# Fitting a minibinder to a DUF4145 domain

The binder covers a helical surface on a DUF4145 domain-containing protein from Lactobacillales, where small, aromatic and aliphatic side chains lie among charged ones. All structures and outcomes here are computer predictions, untested by experiment.

Target sequence: LEQIAGVGYRKALEFLIKDYAISKNSEDEDKIKKMVLGKTIENYLNDFPKLQRLAKAATWIGNDETHYVRRHTNKDVHDMDAFIKSAAQFIAADYDADLADQFINGNNFMPTTN

Starting binder, 74 residues: SSERKEAVKEFEKTLFEEAEKAKEGESSADVLKKVVKAVKSPEAKKIAKRALDSSKSGGKGAFFLALFLVEQAQ

The two are predicted to dock like this:
């Protein structure tokens, strides 16, 4: 039963991460949709190492078929839920930062203040 | 309110259930359309429709916006 619940969270994580990766790499959309999630995490999240680690941790819990992680780390579906929500918060903040950047650029603020 | 909290839980549960059923190639917007049809309470339908409308205006990334909206409603 708990293993079935973990599978449900894995699909949610997959949508979350793949939607984000596609939003940053639209030319790779078809490739990312068919990619194993672990490869998406490794190949497309390098600019945000903490997000990458959150996604990897959630994937470990979701892939815990032998219950090795649970028995040896005491991490379960509740921890996976928390990691997924943390990843979603990070991605939403990045989206908001992109909107702020568009505002700055669209209003011609002194763009060469470096 | 108690009614809004129950609606948020119905939306979240239905979202995860429909995501699990998704076929290869289905988008997060496709999942959200199914969630709009599947939720029963009027308040859950309003939440689901907001999430779907956000996906249309924001393009890709609808699923992370849906999860964000669920957290904000709590």
């Amino acid at each position: 039963l708990e293993q079935i619940a973990g599978v449900g969270y894995r699909k949610a994580l997959e949508f979350l991460i793949k939607d984000y990766a596609i939003s940053k790499n639209s030319e790779d959309e078809d490739k990312i949709k068919k990619m194993v999630l672990g490869k998406t995490i490794e190949n497309y999240l390098n600019d945000f190492p903490k997000l990458q680690r959150l996604a990897k941790a959630a994937t470990w819990i979701g892939n815990d078929e032998t219950h090795y992680v649970r028995r040896h780390t005491n991490k379960d579906v509740h921890d996976m839920d928390a990691f997924i929500k943390s990843a979603a918060q990070f991605i939403a903040a990045d989206y908001d930062a992109d909107l702020a950047d568009q505002f700055i650029n669209g209003n011609n603020f002194m763009p060469t203040t470096n | 309110s108690s009614e809004r909290k129950e609606a948020v839980k119905e939306f979240e549960k239905t979202l995860f259930e429909e995501a699990e059923k998704a076929k290869e190639g289905e988008s997060s917007a496709d999942v959200l359309k199914k969630v709009v049809k599947a939720v029963k309470s009027p308040e859950a339908k309003k939440i689901a429709k907001r999430a779907l409308d956000s996906s249309k205006s924001g393009g890709k990334g609808a699923f992370f916006l849906a999860l964000f909206l669920v957290e904000q409603a709590q």

Each variant is compared with the baseline, the best design so far. Changes are always in the binder, and the target's residues are identified as such.

## Contacts from helices 1 and 2

Problem: Phe16, in helix 1, packs against target Tyr9 and Ala12. What happens on changing Phe16 to Asn?

Solution: The variant ranks far worse, and the model cannot place it reliably. A small polar amide probably cannot replace the ring's hydrophobic cover.

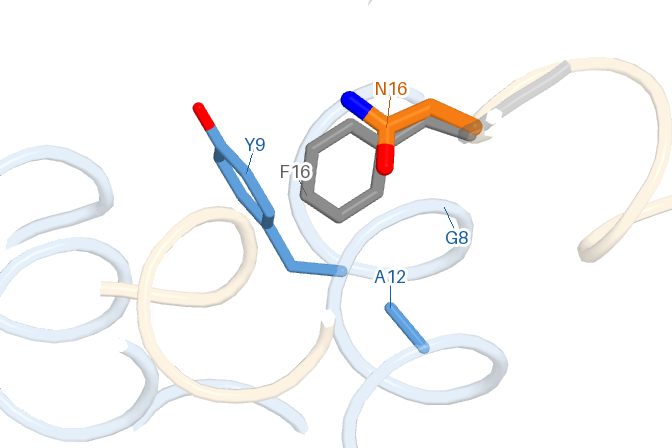
Phe16 to Asn, overlaid on the earlier pose near target Gly8, Tyr9 and Ala12, with the old side chain gray, the new orange and target residues blue. In every panel, a dashed line is a polar contact in that particular model; the text follows the consensus of the predictions, so the two can differ.

Problem: Ala19 rests on target Phe15, Ser28 hydrogen-bonds to target Asp19, and Glu71 grazes target Lys85 and Gln89. How do Ala19 to Glu, Ser28 to Lys and Glu71 to Ser fare together?

Solution: They score far below the baseline, with no dependable pose. Longer side chains at 19 and 28 may crowd the interface, though no change is isolated.

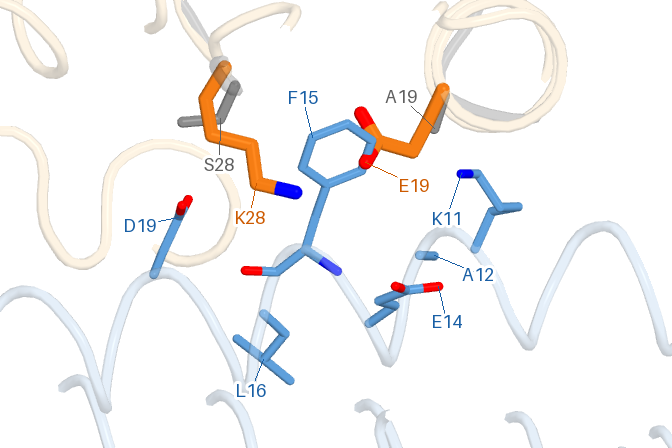
Ser28 to Lys and Ala19 to Glu, overlaid on the earlier pose near target Phe15 and Asp19.

Problem: Ser28 bonds to target Asp19, while Lys60, in a loop, has no steady partner. What follows from Ser28 to Met with Lys60 to Glu?

Solution: The predicted effect is strongly negative, and the placement is uncertain. Methionine lacks serine's hydroxyl, but the charge reversal at 60 could also matter.

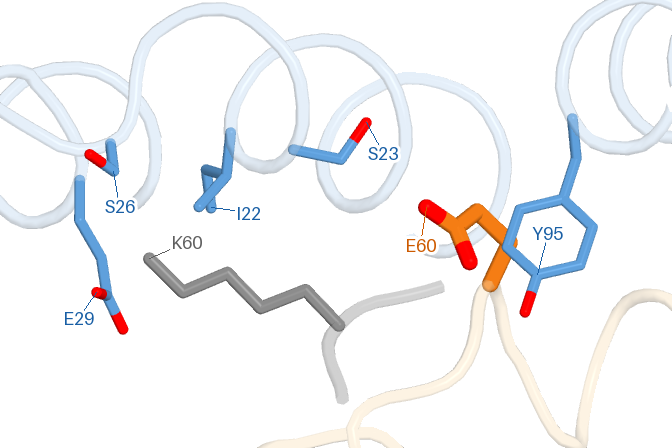
Lys60 to Glu, overlaid on the earlier pose near target Ser23, Glu29 and Tyr95.

## Helix 4 and the loops

Problem: In helix 4, Phe64 packs against target Leu16, Ile91, Ala92 and Tyr95, and Glu71 skims target Lys85 and Gln89. What do Phe64 to Asn and Glu71 to Leu do?

Solution: The pair ranks better and becomes the baseline. The binder shifts, with Asn64 touching target Ile91 and hydrogen-bonding to target Tyr95, while Leu71 packs against target Ala88 and Gln89. Binder Phe63 gains contact with target Leu16, and the backbones of binder Ala22 and Phe63 bond to target Lys11 and Asp19, respectively. A smaller residue at 64 may let the helix settle differently, although leucine's packing could equally be responsible.

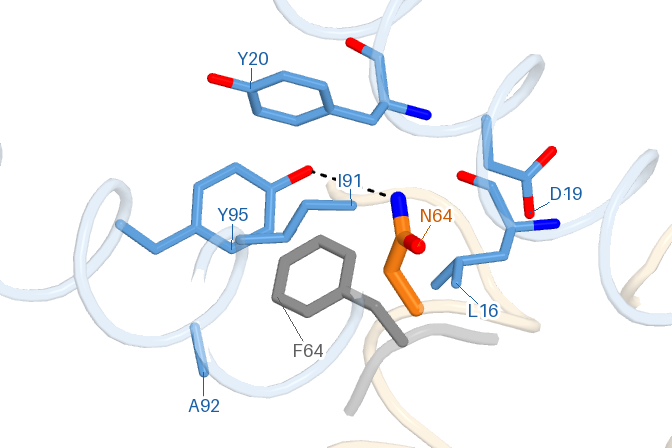
Phe64 to Asn, with target Leu16, Asp19, Ile91 and Tyr95.

Problem: Loop residue Ser27 only brushes target Phe15. What is the effect of Ser27 to Gln?

Solution: This variant comes out far behind in the prediction. Gln27 reaches target Lys33, but the binder moves, losing Lys60's contact with target Tyr95 and Phe63's backbone bond to target Asp19. The new contact apparently costs more than it supplies.

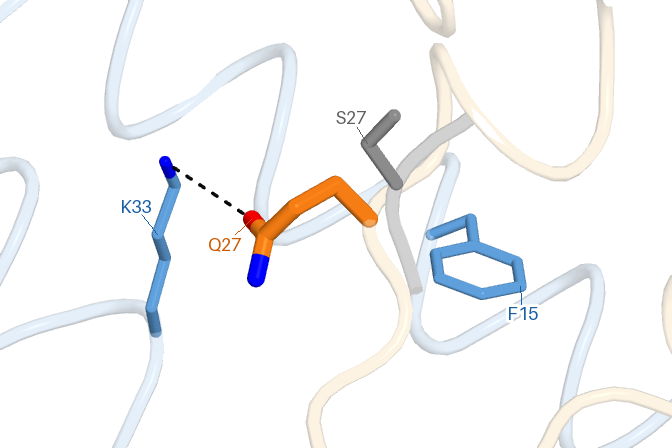
Ser27 to Gln, with target Phe15 and Lys33.

Problem: Glu20 lies against target Val7 and Gly8, Lys60 against target Tyr95, and Leu67 against target Leu16 and Ala88. How does the binder respond to Glu20 to Gln, Lys60 to Tyr and Leu67 to Met?

Solution: The combination is predicted to strengthen binding, and all three changes are carried forward. Gln20 and Met67 keep the old partners. Tyr60 packs against target Tyr20, Ser23, Ile91 and Tyr95 and hydrogen-bonds to target Lys24, Asp94 and Asp98. A ring tipped with a hydroxyl plausibly suits this mixed pocket, though its contribution is not isolated. Binder Phe68 also gains contacts with target Ile91 and Tyr95.

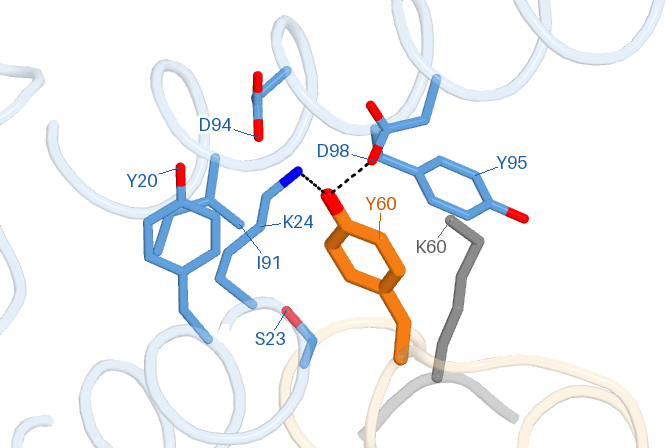
Lys60 to Tyr, with target Tyr20, Lys24, Asp94, Tyr95 and Asp98.

Problem: Ser57, in helix 3, has no steady partner, Phe68 covers target Ile91, Ala92 and Tyr95, and Val70 grazes target Lys85. What comes of Ser57 to Ile, Phe68 to Tyr and Val70 to Ile?

Solution: The variant ranks about level, so the baseline stays. Neither isoleucine makes steady contact with the target. Tyr68 gains a hydrogen bond to target Asp96 but leaves target Ile91, perhaps an even trade.

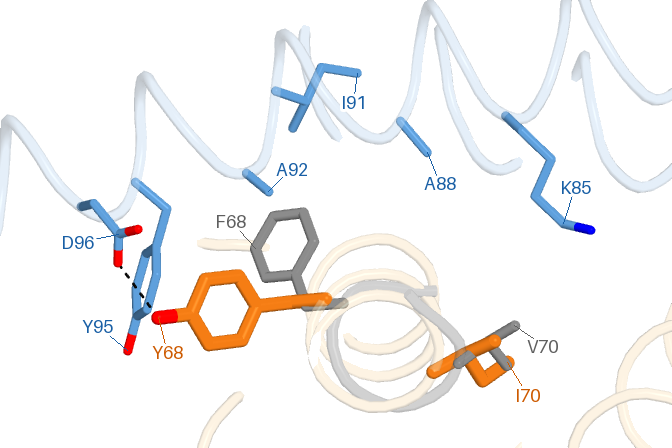
Phe68 to Tyr and Val70 to Ile, with target Lys85, Ile91, Tyr95 and Asp96.

## The flanks of the interface

Problem: Glu12 forms a salt bridge with target Lys85, close to the like charge of target Asp81. Ala19 meets target Phe15, and Ala62 skims target Asp19. How do Glu12 to Asp, Ala19 to Leu and Ala62 to Ile fare?

Solution: They rank far worse, leaving no convincing pose. A shortened acid might miss its lysine, and either enlarged alanine might clash.

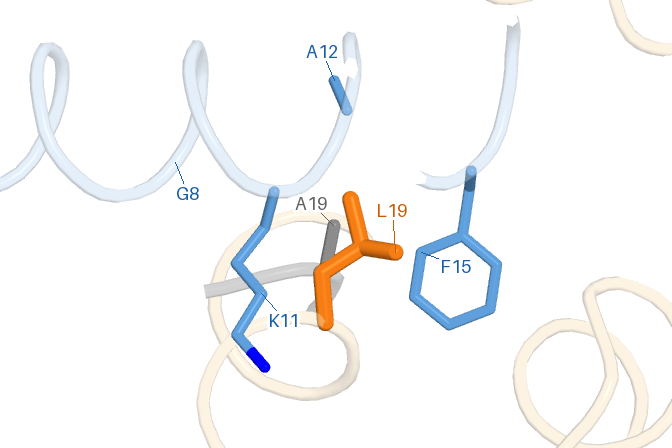
Ala19 to Leu, with target Lys11, Ala12 and Phe15.

Problem: Gln20 touches target Val7 and Gly8, and loop residue Ala22 touches target Phe15. What results from Gln20 to Arg with Ala22 to Asn?

Solution: The variant scores below the baseline. Arg20 adds a contact with target Ile4 and Asn22 a hydrogen bond to target Lys11, but binder Asn64 loses its backbone bond to target Asp19. Gains at the edge may be disturbing the center.

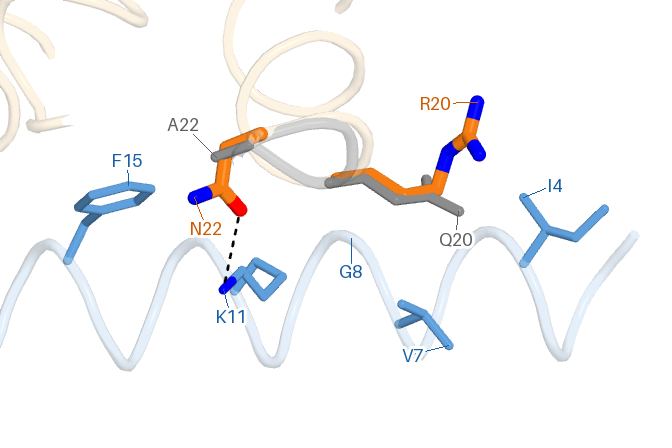
Gln20 to Arg and Ala22 to Asn, with target Ile4, Val7, Lys11 and Phe15.

Problem: Leu65, in helix 4, leans on target Tyr95. What does Leu65 to Val do?

Solution: The predicted effect is roughly neutral, and the baseline stands. The shorter valine loses steady contact, and binder Tyr60 loses its bond to target Lys24. Neither interaction seems essential here.

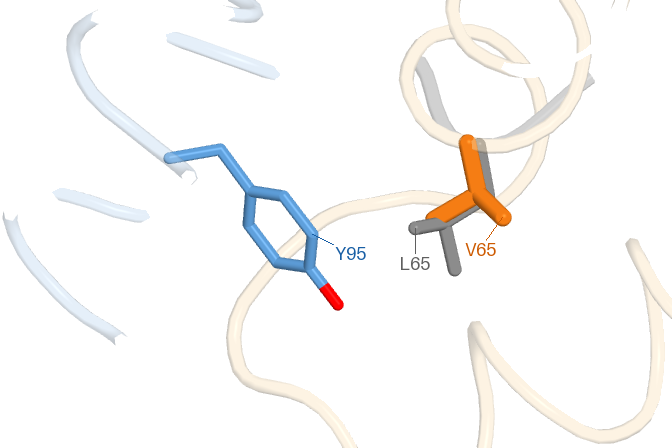
Leu65 to Val, with target Tyr95.

Problem: In the current baseline, Asn64 hydrogen-bonds to the backbone of target Leu16 and Tyr20, and both touches and makes a backbone bond to target Asp19. Loop residue Gln74 brushes target Lys85. What about Asn64 to Leu with Gln74 to His?

Solution: The pair is predicted to weaken binding greatly, and no reliable pose emerges. Leucine is similar in size to asparagine but cannot make its side-chain hydrogen bonds, a likely cause that this pairing cannot confirm.

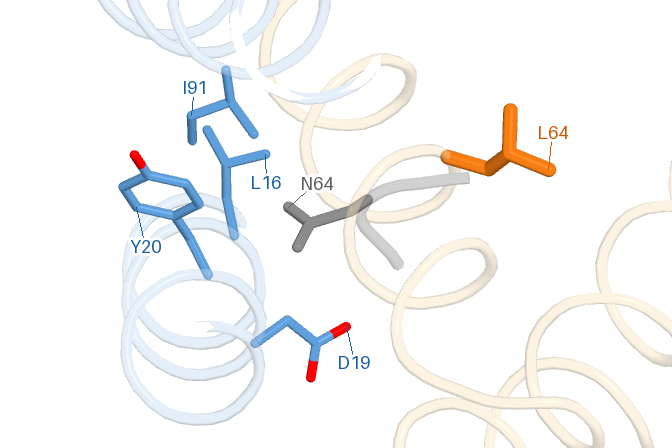
Asn64 to Leu, overlaid on the earlier pose near target Leu16, Asp19 and Tyr20.

Problem: Phe16 covers target Tyr9 and Ala12; Phe68 covers target Ile91, Ala92 and Tyr95; and Leu71 meets target Lys85, Ala88 and Gln89. What follows from Phe16 to Trp, Phe68 to Ile and Leu71 to Phe?

Solution: The variant falls far behind in the prediction. The binder shifts, leaving Trp16 on target Gly8 and the other two without steady partners. Binder Glu12 loses its salt bridge too. All three replacements are hydrophobic, suggesting that shape matters as well.

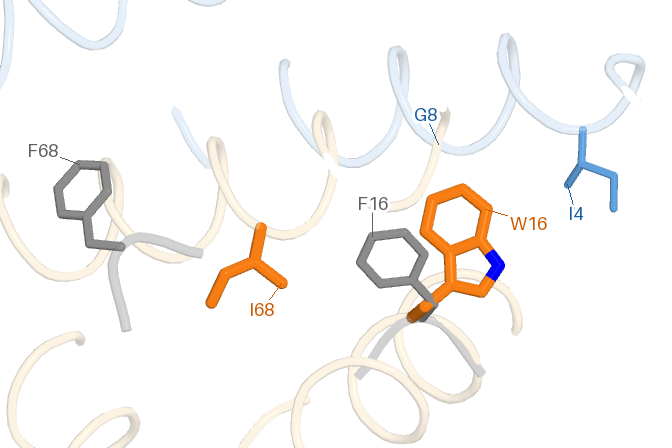
Phe16 to Trp and Phe68 to Ile, with the old binder overlaid on the new pose near target Ile4 and Gly8.

Problem: Ala22 sits against target Phe15, and Leu65 against target Tyr95. How does Ala22 to Leu fare alongside Leu65 to Val?

Solution: The predicted effect is strongly negative. Leu22 still touches target Phe15 and Val65 again lacks a partner, while binder Asn64 loses its backbone bond to target Asp19 and binder Met67 leaves target Ala88. Since Val65 alone is about neutral, Leu22 is the likely cause. As with asparagine, extra bulk at 22 may unsettle helix 4's contacts.

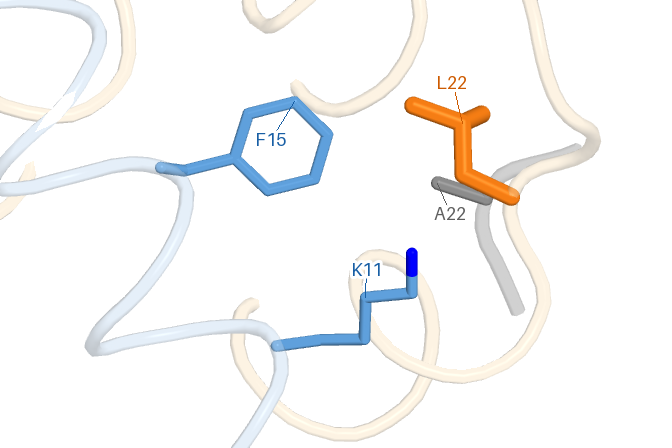
Ala22 to Leu, with target Lys11 and Phe15.

## Between target Phe15 and Tyr95

Problem: Phe63 packs against target Ala12, Phe15 and Leu16, and its backbone bonds to target Asp19. Glu26 grazes target Phe15, and Val70 grazes target Lys85. What do Glu26 to Asp, Phe63 to Leu and Val70 to Phe do?

Solution: They score far below the baseline, and the model cannot settle on a pose. Leucine may underfill the ring's site, though the other changes could contribute.

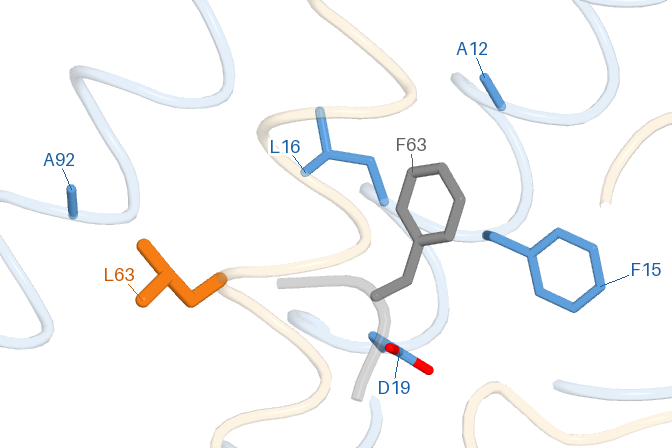
Phe63 to Leu, overlaid on the earlier pose near target Ala12, Phe15 and Leu16.

Problem: Ser28 touches target Phe15 and bonds to target Asp19, while Tyr60 occupies the pocket beside target Tyr20 and Tyr95. What happens with Ser28 to Trp and Tyr60 to Ile?

Solution: The variant ranks far worse, without a trustworthy placement. Tryptophan probably crowds a serine-sized space, and isoleucine has neither tyrosine's reach nor its hydroxyl. Either could explain the drop.

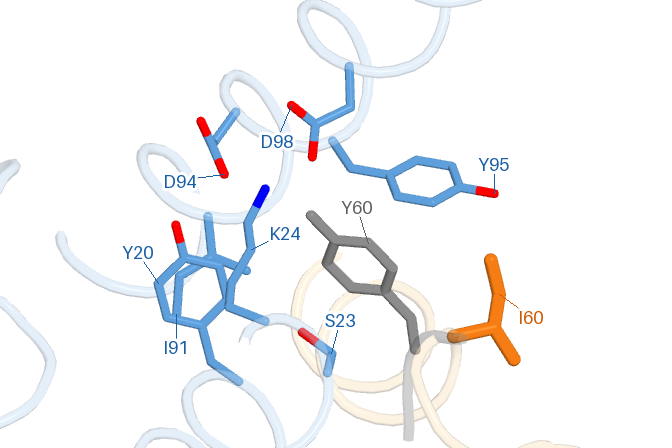
Tyr60 to Ile, with target Tyr20, Lys24, Asp94, Tyr95 and Asp98.

Problem: Gly59 skims target Ser23, Phe63 covers target Ala12, Phe15 and Leu16, and Asn64 bonds to target Leu16, Asp19 and Tyr20. How do Gly59 to Ala, Phe63 to Met and Asn64 to Met fare?

Solution: The set is predicted to weaken binding sharply, and its pose is unresolved. Flexible methionines likely replace neither a flat ring nor a hydrogen-bonding amide, and alanine may restrict the loop.

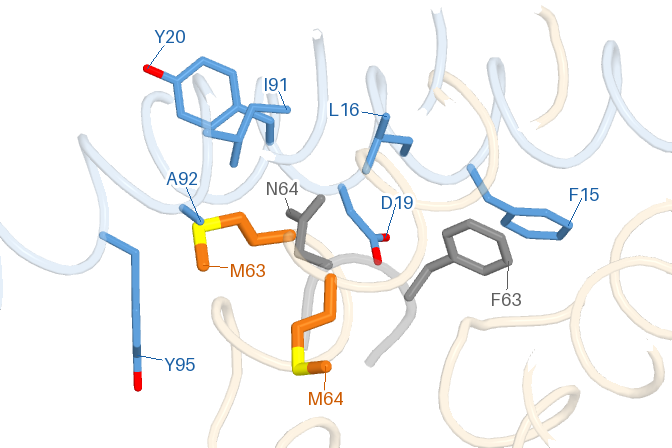
Phe63 to Met and Asn64 to Met, overlaid on the earlier pose near target Phe15, Leu16, Asp19 and Tyr20.

Problem: Glu26 brushes target Phe15, which Phe63 covers along with target Ala12 and Leu16. What is the effect of Glu26 to Met with Phe63 to Val?

Solution: The pair comes out far behind in the prediction. Met26 remains marginal, while the binder shifts and Val63 lands on target Tyr95. Binder Glu12 loses its salt bridge, and binder Phe16 leaves target Tyr9. Together with the leucine and methionine variants, this suggests that the ring at 63 helps fix the orientation.

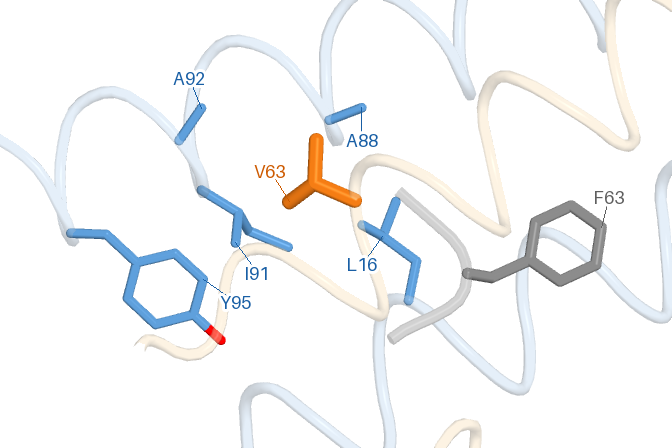
Phe63 to Val, with the old binder overlaid on the new pose near target Leu16, Ile91 and Tyr95.

Problem: Leu65 rests against target Tyr95. What comes of Leu65 to Met?

Solution: The variant scores above the baseline and replaces it. Met65 keeps the same partner, while binder Tyr60 loses its bond to target Asp94. These contacts do not explain the gain, although a flexible, sulfur-containing chain may fit the aromatic ring better than leucine or valine.

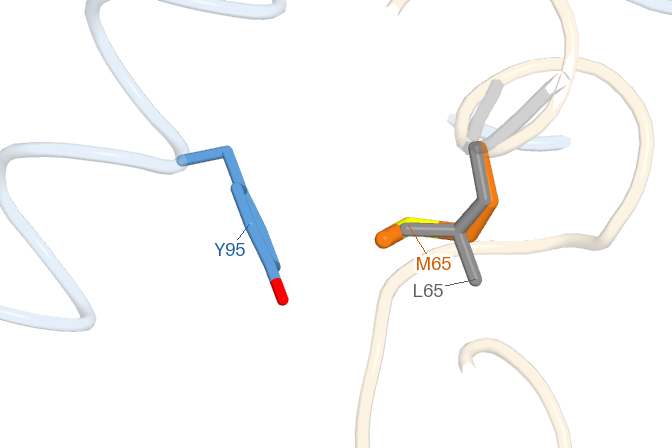
Leu65 to Met, with target Tyr95.

## What the target wants from a binder

The best design carries Gln20, Tyr60, Asn64, Met65, Met67 and Leu71. It ranks far better than the start, and its interface is predicted with confidence.

Best design: SSERKEAVKEFEKTLFEEAQKAKEGESSADVLKKVVKAVKSPEAKKIAKRALDSSKSGGYGAFNMAMFLVLQAQ

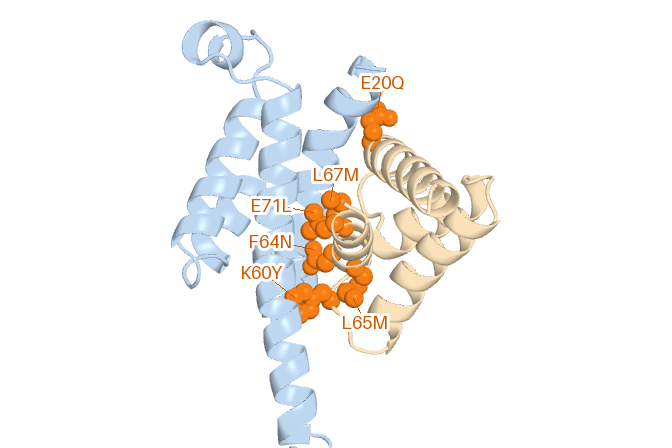
The whole final complex, with the target pale blue, the binder pale orange and side chains that differ from the start as orange spheres.

The predictions favor phenylalanine at binder positions 16 and 63, covering target Tyr9, Ala12, Phe15 and Leu16. Along helix 4, they favor methionine at 65 against target Tyr95, alongside Met67, Leu71 and an aromatic ring at 68 over the target's surface from Ala88 to Tyr95.

The favored polar contacts come from Tyr60 reaching target Lys24 and Asp98, Asn64 bonding to the target's backbone, and Glu12 pairing with target Lys85. Target Asp19 gathers hydrogen bonds from binder Ser28 and the backbone of binder residues 62 to 64. Many of these preferences rest on grouped changes and remain tentative.

Near target Phe15, the predictions favor keeping binder positions 19, 22, 27 and 28 small. They argue against bulk there, against giving up the rings at 16, 60 and 63, against a hydrophobic residue at 64, and against peripheral contacts gained at the expense of the bonds to target Asp19.